The target is a PepSY-like domain-containing protein from Winogradskyella.

Target sequence: MKKLAILAMTILAINFTSCSDDDDAVSMSEVPNEVTLAFETQFPEATDVDYETFNDQYEVDFDLNNVDYEALYDMDGTLVKYKYDILDTDVPQEILTAIINEYDDRPIDDAEILVIDGTNYYQIELDNIPTDDQILFNTDGTVNTTIAYWDS

Starting minibinder: SLESMSAAARAKYFRIQAKNLPRDENGNLLPGLEELASEFLRLRRKYKRKARKEAAASSSSSQ

Computed backbone of the complex, before any changes:
């Protein structure tokens, strides 16, 4: 298992070195100082930081303590929302119970916490064909229907 | 094989590899795996960006 993963990584690293698309990140001179200052203040230990812009908002992908994060900022530096990967074992029991009772205990393919104004929501991908079902849960196990699933 | 996968599939693959690295009972990575986890996440971010580029190009060419 580990030897196969290391070999696959070596092959991918070879492909990686020939990629010319690595420079489509937004130039730092094009990111408003309000955004970079807010980001660096709110996530000072972030590494491997990439900014992208879309419709006057800035998506920031980064690593924090070996966890995959993404944050969204308005151009004035307001943190709109952020999300990060979690383990299935970090999913609250109320949500696991809801998956058992209402979704036939389908396997969780991905789990993330979405944070908006300090409130946690759970973005769950349940295994399905042809594509996973994306469900946003409140912490109490009910489905949230007013906030859009952030598929990034 | 990895070489035949789309950018989106590669991004998911590396997220899964990072997530499945062995951990202790507290959920922390076993010692010595931190650089491997970091490299998997870096590759995930690379292919996530590439997938976004491909999706944008596809929608603009679809008329």
């Amino acid at each position: 298992m580990k030897k196969l993963a290391i070999l696959a990584m070596t092959i991918l690293a070879i492909n990686f070195t020939s990629c010319s698309d690595d420079d489509d990140a937004v130039s730092m001179s094009e990111v408003p100082n309000e955004v970079t200052l807010a980001f660096e203040t709110q996530f000072p230990e972030a590494t491997d930081v990439d900014y992208e812009t879309f419709n006057d908002q800035y998506e920031v992908d980064f690593d924090l303590n070996n966890v995959d994060y993404e944050a969204l900022y308005d151009m004035d530096g307001t943190l709109v929302k952020y999300k990060y990967d979690i383990l299935d074992t970090d999913v609250p029991q109320e949500i696991l119970t809801a998956i058992i009772n209402e979704y036939d205990d389908r396997p969780i393919d991905d789990a993330e916490i979405l944070v908006i104004d300090g409130t946690n929501y759970y973005q769950i991908e349940l295994d399905n064909i042809p594509t996973d079902d994306q469900i946003l849960f409140n912490t109490d196990g009910t489905v949230n229907t007013t906030i859009a699933y952030w598929d990034s | 094989s990895l070489e035949s996968m789309s950018a989106a599939a590669r991004a998911k693959y590396f997220r899964i590899q990072a997530k499945n690295l062995p951990r202790d009972e507290n959920g922390n990575l076993l010692p010595g795996l931190e650089e491997l986890a970091s490299e998997f996440l870096r590759l995930r971010r690379k292919y996530k960006r590439k997938a976004r580029k491909e999706a944008a190009a596809s929608s603009s060419s679809s008329q």

All structures and binding outcomes here are computed rather than measured.

## Variant 1: F14A/R15Q/R42N

On the binder's first helix, Phe14 has no stable contact, while Arg15 forms a salt bridge with target Asp110. Arg42, on helix 2, rests against target Asp48. Against the starting design, this variant loses on predicted affinity.

No reliable bound structure emerges. Removing positive charge beside the target's aspartates is a plausible cause, though the swaps can't be judged separately.

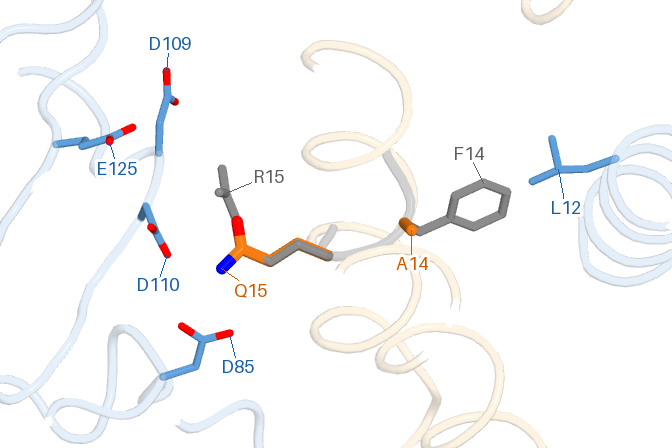
R15Q and F14A on the earlier pose near target Leu12, Asp110 and Glu125, with old side chains gray, new ones orange and target residues blue. These views use one predicted model apiece and draw its polar contacts as dashes; only those that persist from model to model count as bonds in the text.

## Variant 2: K19R/L43Q/R49P

Binder Lys19, on helix 1, touches target Leu87. On helix 2, Leu43 has no regular partner, but Arg49 pairs with target Asp50 and Glu52 and touches Asp24. The variant is predicted to bind the target worse.

Its placement on the target is uncertain. Proline is the natural suspect, since it removes a well-paired charge and tends to break helices, but it isn't tested alone.

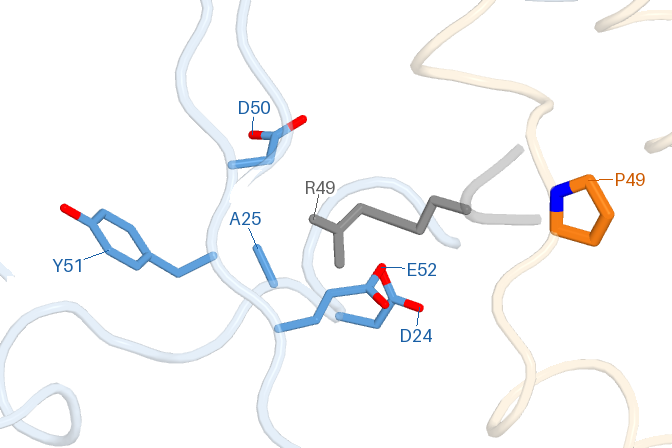
R49P laid onto the earlier pose, near target Asp24, Asp50 and Glu52.

## Variant 3: Y13F/R42E/L43D

Binder Tyr13, on helix 1, and Leu43 make no lasting contacts, and Arg42 lies against target Asp48. Together these swaps have a roughly neutral influence on predicted binding, so the starting design remains the running best.

None of the new residues engages the target. The binder shifts, its Arg45 losing contact with target Asp61 and its bridge to Asp68, and its Arg49 no longer nestling against Glu52. The contacts don't explain why this costs so little.

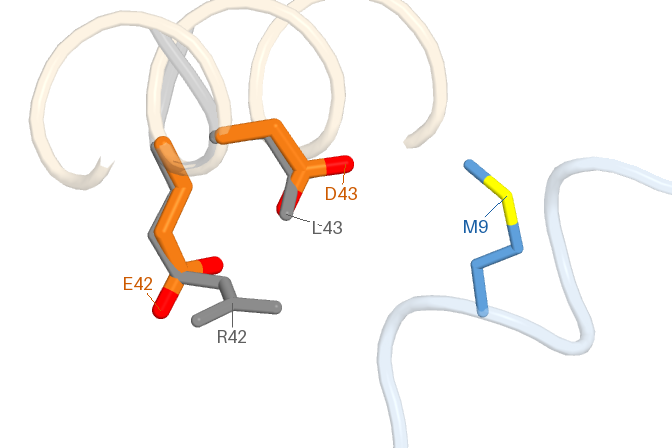
R42E and L43D with target Met9, the old binder laid onto the new pose.

## Variant 4: F14I

This swap replaces binder Phe14, which has no consistent target contact. Here F14I lowers predicted binding.

There is no dependable pose to explain the loss. The ring may support the binder's own fold, or beta-branched isoleucine may suit the helix less well.

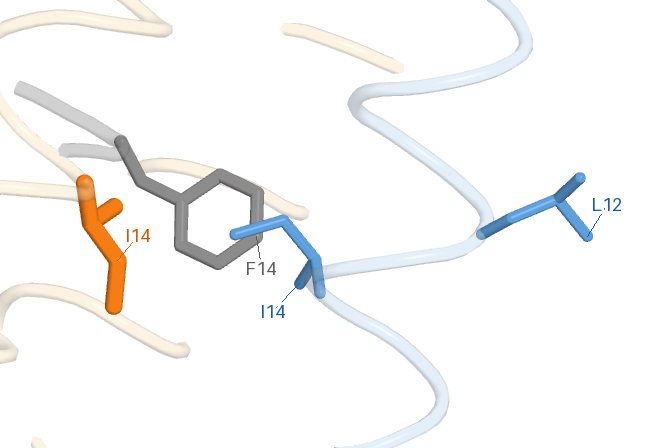
F14I with target Leu12 and Ile14.

## Variant 5: Q17R/L41F/R44K

Binder Gln17, on helix 1, has no stable partner. On helix 2, Leu41 sits against target Asn66, Val67 and Asp68, and Arg44 bridges to that same Asp68. The prediction for Q17R/L41F/R44K: a far better binder, and the new running best.

In a shifted pose, Phe41 keeps leucine's contacts and adds target Asp63, while Lys44 bridges target Asp68 and Asp85. Arg17 stays unengaged. Binder Arg15 and Arg42 gain bridges to target Glu125 and Asp48 respectively, and binder Arg45 trades its Asp48 bridge for a backbone hydrogen bond. The broader ring probably covers its patch better, but the credit belongs to the swaps as a set.

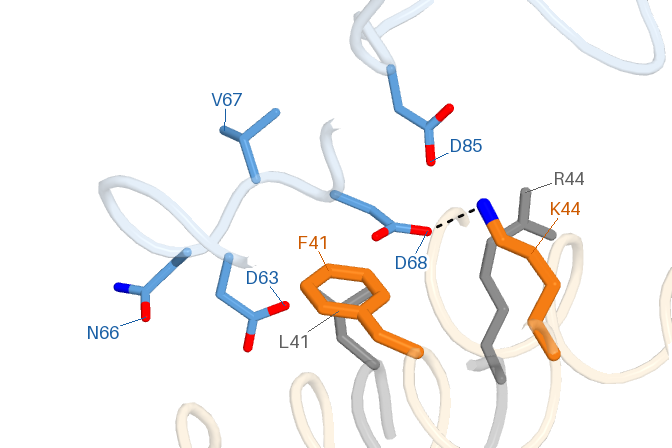
L41F and R44K with target Asp63, Asn66, Val67, Asp68 and Asp85.

## Variant 6: S38A

Binder Ser38, about a helical turn before Phe41, hydrogen-bonds to target Asp63. Against the running best, the S38A variant wins on predicted affinity and is carried forward.

Alanine only grazes target Asp48 and Asp63. As the pose adjusts, binder Arg42 settles against target Asp48, and binder Arg49 takes over from Lys48 in bridging target Asp61. A small, helix-favoring residue may seat the helix well enough to outweigh the lost hydrogen bond.

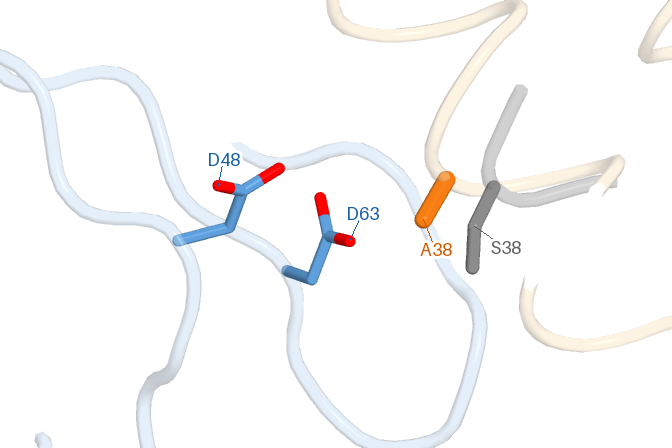
S38A beside target Asp48 and Asp63.

## Variant 7: K19R/F41K/K53R

Binder Lys19 now brushes target Asp110, Phe41 covers the patch around target Val67, and Lys53, on helix 2, pairs with target Asp24. The variant is predicted to bind the target far worse.

Arg19 bridges target Asp88 and Asp110 and hydrogen-bonds to the Ile86 backbone. Lys41 bridges target Asp63 and bonds to the Asn66 backbone, but gives up Val67, while Arg53 hardly reaches target Asp24. Binder Leu29 also leaves target Asn66, and binder Arg42 leaves target Asp48. The new polar contacts apparently can't repay these losses.

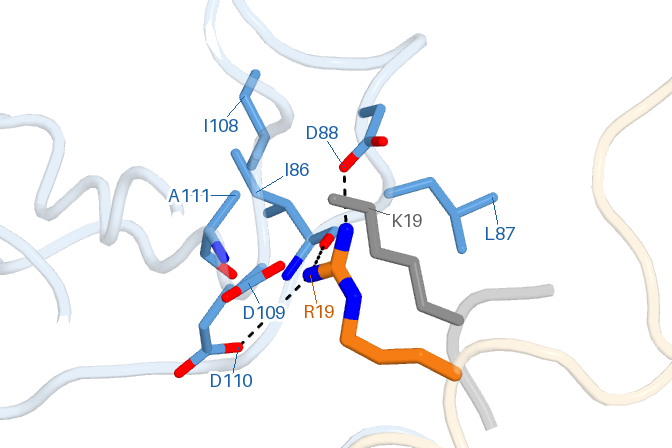
K19R near target Ile86, Leu87, Asp88 and Asp110.

## Variant 8: K12N/G27L/A38H

Binder Lys12, on helix 1, bridges target Asp109 and Asp132. Gly27, in the binder's loop, has no lasting contact, and Ala38 skims target Asp48 and Asp63. In the prediction, this combination strongly disfavors binding to the target.

No trustworthy complex results. Lost charge at 12, reduced loop flexibility at 27 and crowding at 38 are all possible reasons.

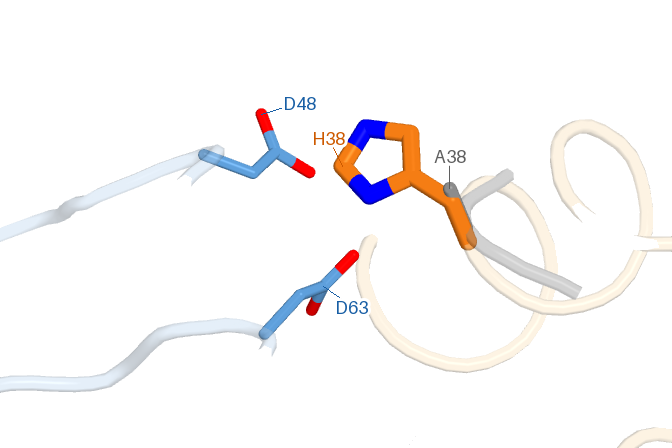
A38H laid onto the earlier pose, beside target Asp48 and Asp63.

## Variant 9: R23Y

Arg23, in the binder's loop, leans on target Leu87. Here R23Y sharply lowers predicted binding.

The bound arrangement becomes uncertain, so contacts offer no explanation. Arginine's long, flexible chain may fit against the leucine where a rigid ring cannot, or its charge may matter near so acidic a target.

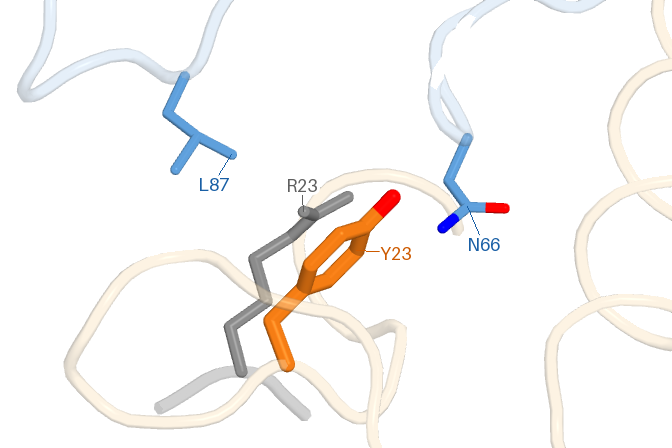
R23Y laid onto the earlier pose, with target Asn66 and Leu87.

## Variant 10: I16K/R45Y/K48H

Binder Ile16, on helix 1, has no regular partner. On helix 2, Arg45 bridges target Asp48, Asp63 and Asp68 and hydrogen-bonds to the backbones of Asp48 and Phe62. Binder Lys48 engages target Asp151 and Ser152, though it lies near the like-charged Lys83. The computed result for I16K/R45Y/K48H: a far worse binder.

No convincing pose is found. Tyrosine can't reproduce arginine's charged hydrogen-bond network, and histidine is mostly neutral, so the helix 2 swaps are likely contributors.

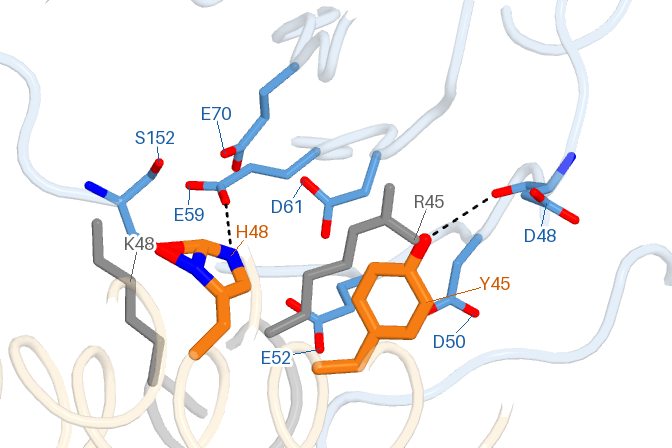
R45Y and K48H among target Asp48, Asp61, Glu70 and Ser152.

## Variant 11: A38I/F41K/L43M

Along binder helix 2, Ala38 lightly touches target Asp48 and Asp63, Phe41 covers target Asp63 and Asn66 through Asp68, and Leu43 is unengaged. Against the running best, this variant loses heavily on predicted affinity.

Lys41 again bridges target Asp63 without holding Val67. Ile38 only grazes target Asp48, and Met43 finds no partner. The binder moves, breaking the bridges from its Arg45 to target Asp63 and its Arg49 to target Glu52. Losing the ring probably hurts, and bulk at 38 may add to it.

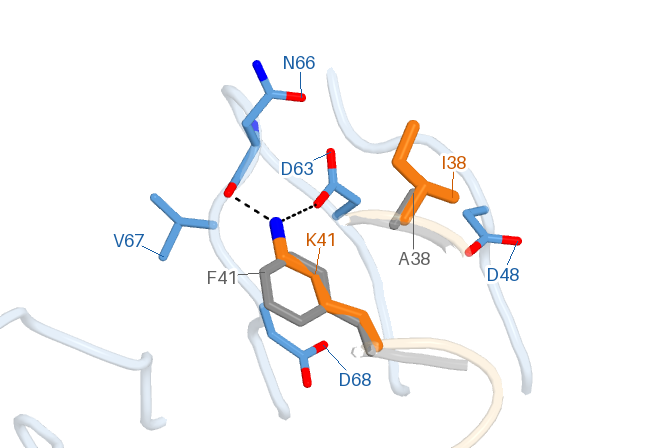
F41K and A38I with target Asp48, Asp63, Asn66, Val67 and Asp68.

## Variant 12: A11K

Binder Ala11, on helix 1, makes no stable contact with the target. The A11K variant is predicted to bind the target far worse.

Lys11 reaches target Asp151, and the pose shifts. Helix 1 gains contacts with target Ile108, Glu125 and Asp127, but on helix 2, Phe41 loses target Asp63 and Arg49 loses its bridge to target Asp61. One reading is that, in this background, the new bridge draws in one helix at the other's expense.

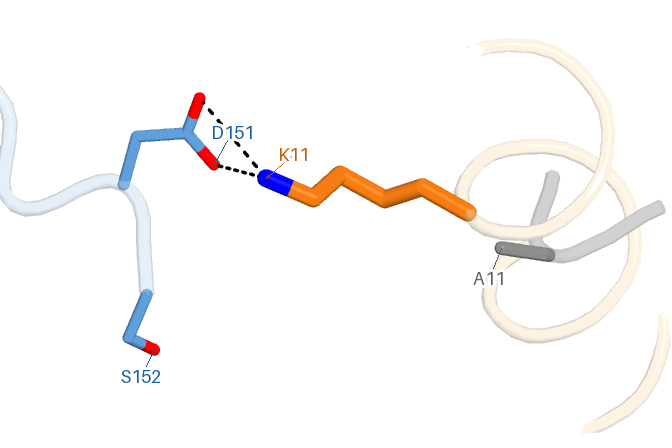
A11K near target Asp151 and Ser152.

## Variant 13: I16K/E39A/F41K

Binder Ile16 is unengaged, Glu39 on helix 2 just reaches target Ala13, and Phe41 lies over the target's Val67 patch. Together these swaps strongly disfavor modelled binding.

Lys16 bridges target Asp109 and Asp132, Ala39 has no partner, and Lys41 holds only target Asp63 and Asp68. The pose shifts and helix 1 gains further bridges, while binder Leu29, Arg42 and Lys44 lose contacts with target Asn66, Asp48 and Asp85 respectively. Extra charge pairs again seem a poor exchange for the fit around Phe41.

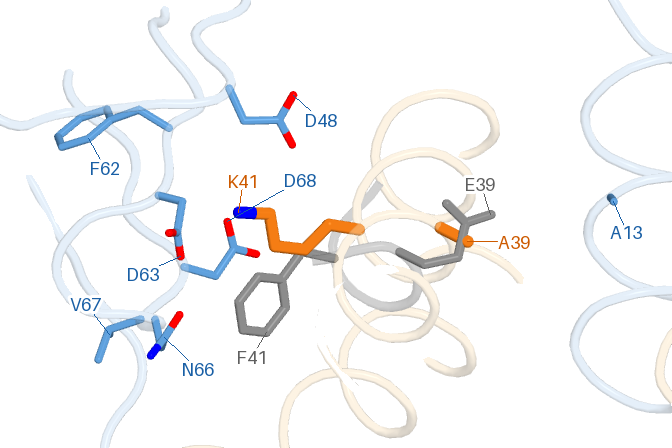
F41K and E39A with target Ala13, Asp63, Asn66, Val67 and Asp68.

## Variant 14: K12H

This swap changes only binder Lys12, the partner of target Asp109 and Asp132. Here K12H greatly lowers predicted binding.

His12 makes no lasting contact. In the altered pose, binder Leu29 and Phe41 both lose target Asn66, and Phe41 also loses Asp63. A long, positive side chain at 12 probably helps hold the whole binder in register, which also fits the variant containing K12N.

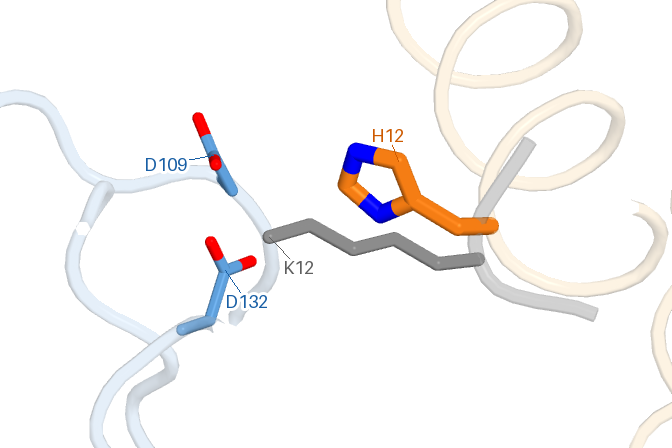
K12H with target Asp109 and Asp132.

## Variant 15: A11K/I16H/L43R

Binder Ala11 and Ile16 on helix 1, and Leu43 on helix 2, all lack stable target contacts. The prediction for A11K/I16H/L43R: a better binder, which becomes the running best.

Lys11 bridges target Asp151, this time without moving the binder. Binder Lys48 regains target Asp61, while Lys12 loses its bridge to target Asp109. Since A11K alone does badly, His16, Arg43 or both presumably change its effect. Neither engages the target, so the contacts don't show how.

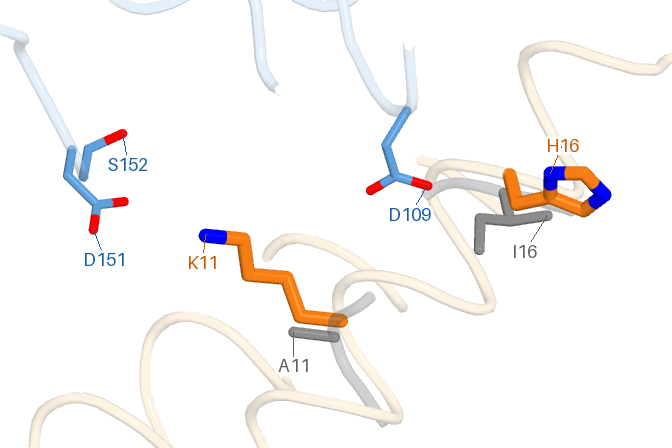
A11K and I16H with target Asp109, Asp151 and Ser152.

## Variant 16: K19R/F41K/K44R

Binder Lys19 brushes the target around Leu87 and Asp110, Phe41 covers its usual patch, and Lys44 bridges target Asp68 and Asp85. Against the running best, this variant loses by a wide margin on predicted affinity.

Arg19 again bridges target Asp88 and Asp110, Lys41 holds only target Asp63 and Asp68, and Arg44 switches to target Asp61. Binder Leu29 loses target Asn66, and Arg42 its bridge to target Asp48. F41K is never tested alone, but every variant carrying it fares far worse, which suggests the ring matters.

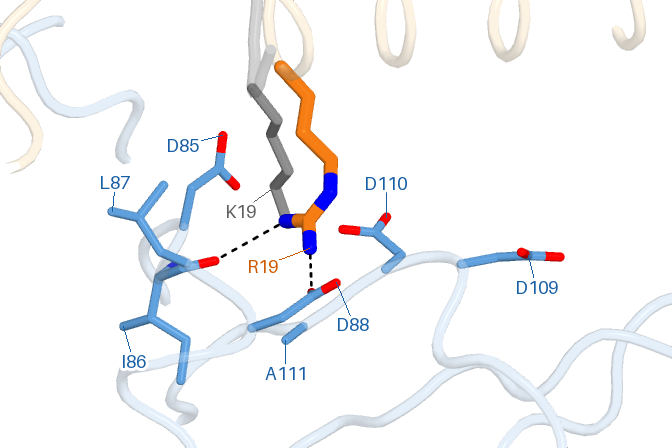
K19R with target Ile86, Leu87, Asp88, Asp110 and Ala111.

## What the predictions favor

The best design overall is variant 15, which carries A11K/I16H/Q17R/S38A/L41F/L43R/R44K. It has a confidently modelled interface and is predicted to bind far better than the start.

Final sequence: SLESMSAAARKKYFRHRAKNLPRDENGNLLPGLEELAAEFFRRKRKYKRKARKEAAASSSSSQ

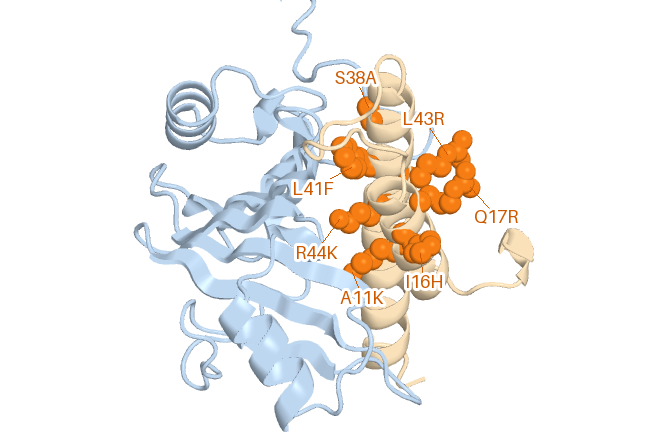
The final complex, with the target pale blue, the binder pale orange and side chains that differ from the start as orange spheres.

The predictions favor long, positive side chains placed to meet this target's acidic surface. On binder helix 2, Arg42, Lys44, Arg45, Lys48, Arg49, Arg52 and Lys53 pair with target carboxylates, including Glu52, Glu59, Asp61, Asp68 and Glu70 on its strands. Arg45 also grips the target backbone. On helix 1, Lys12 holds target Asp132, and Arg15 holds target Asp109, Asp110 and Glu125.

Shape appears to matter too. The favored binder has aromatic Phe41 over target Asp63 and Asn66 through Asp68, with a small alanine at 38. Its Arg23 rests on target Leu87, and its Leu29 and Glu34 on target Asn66.

The predictions argue against F14I, R23Y and K12H and, on the evidence of combined swaps, against lysine at 41, bulk at 38 and replacing Arg45 or Arg49. They don't reward every added salt bridge: binder Lys11 is favored only alongside other swaps, in a design that keeps Phe41 and its neighbors seated.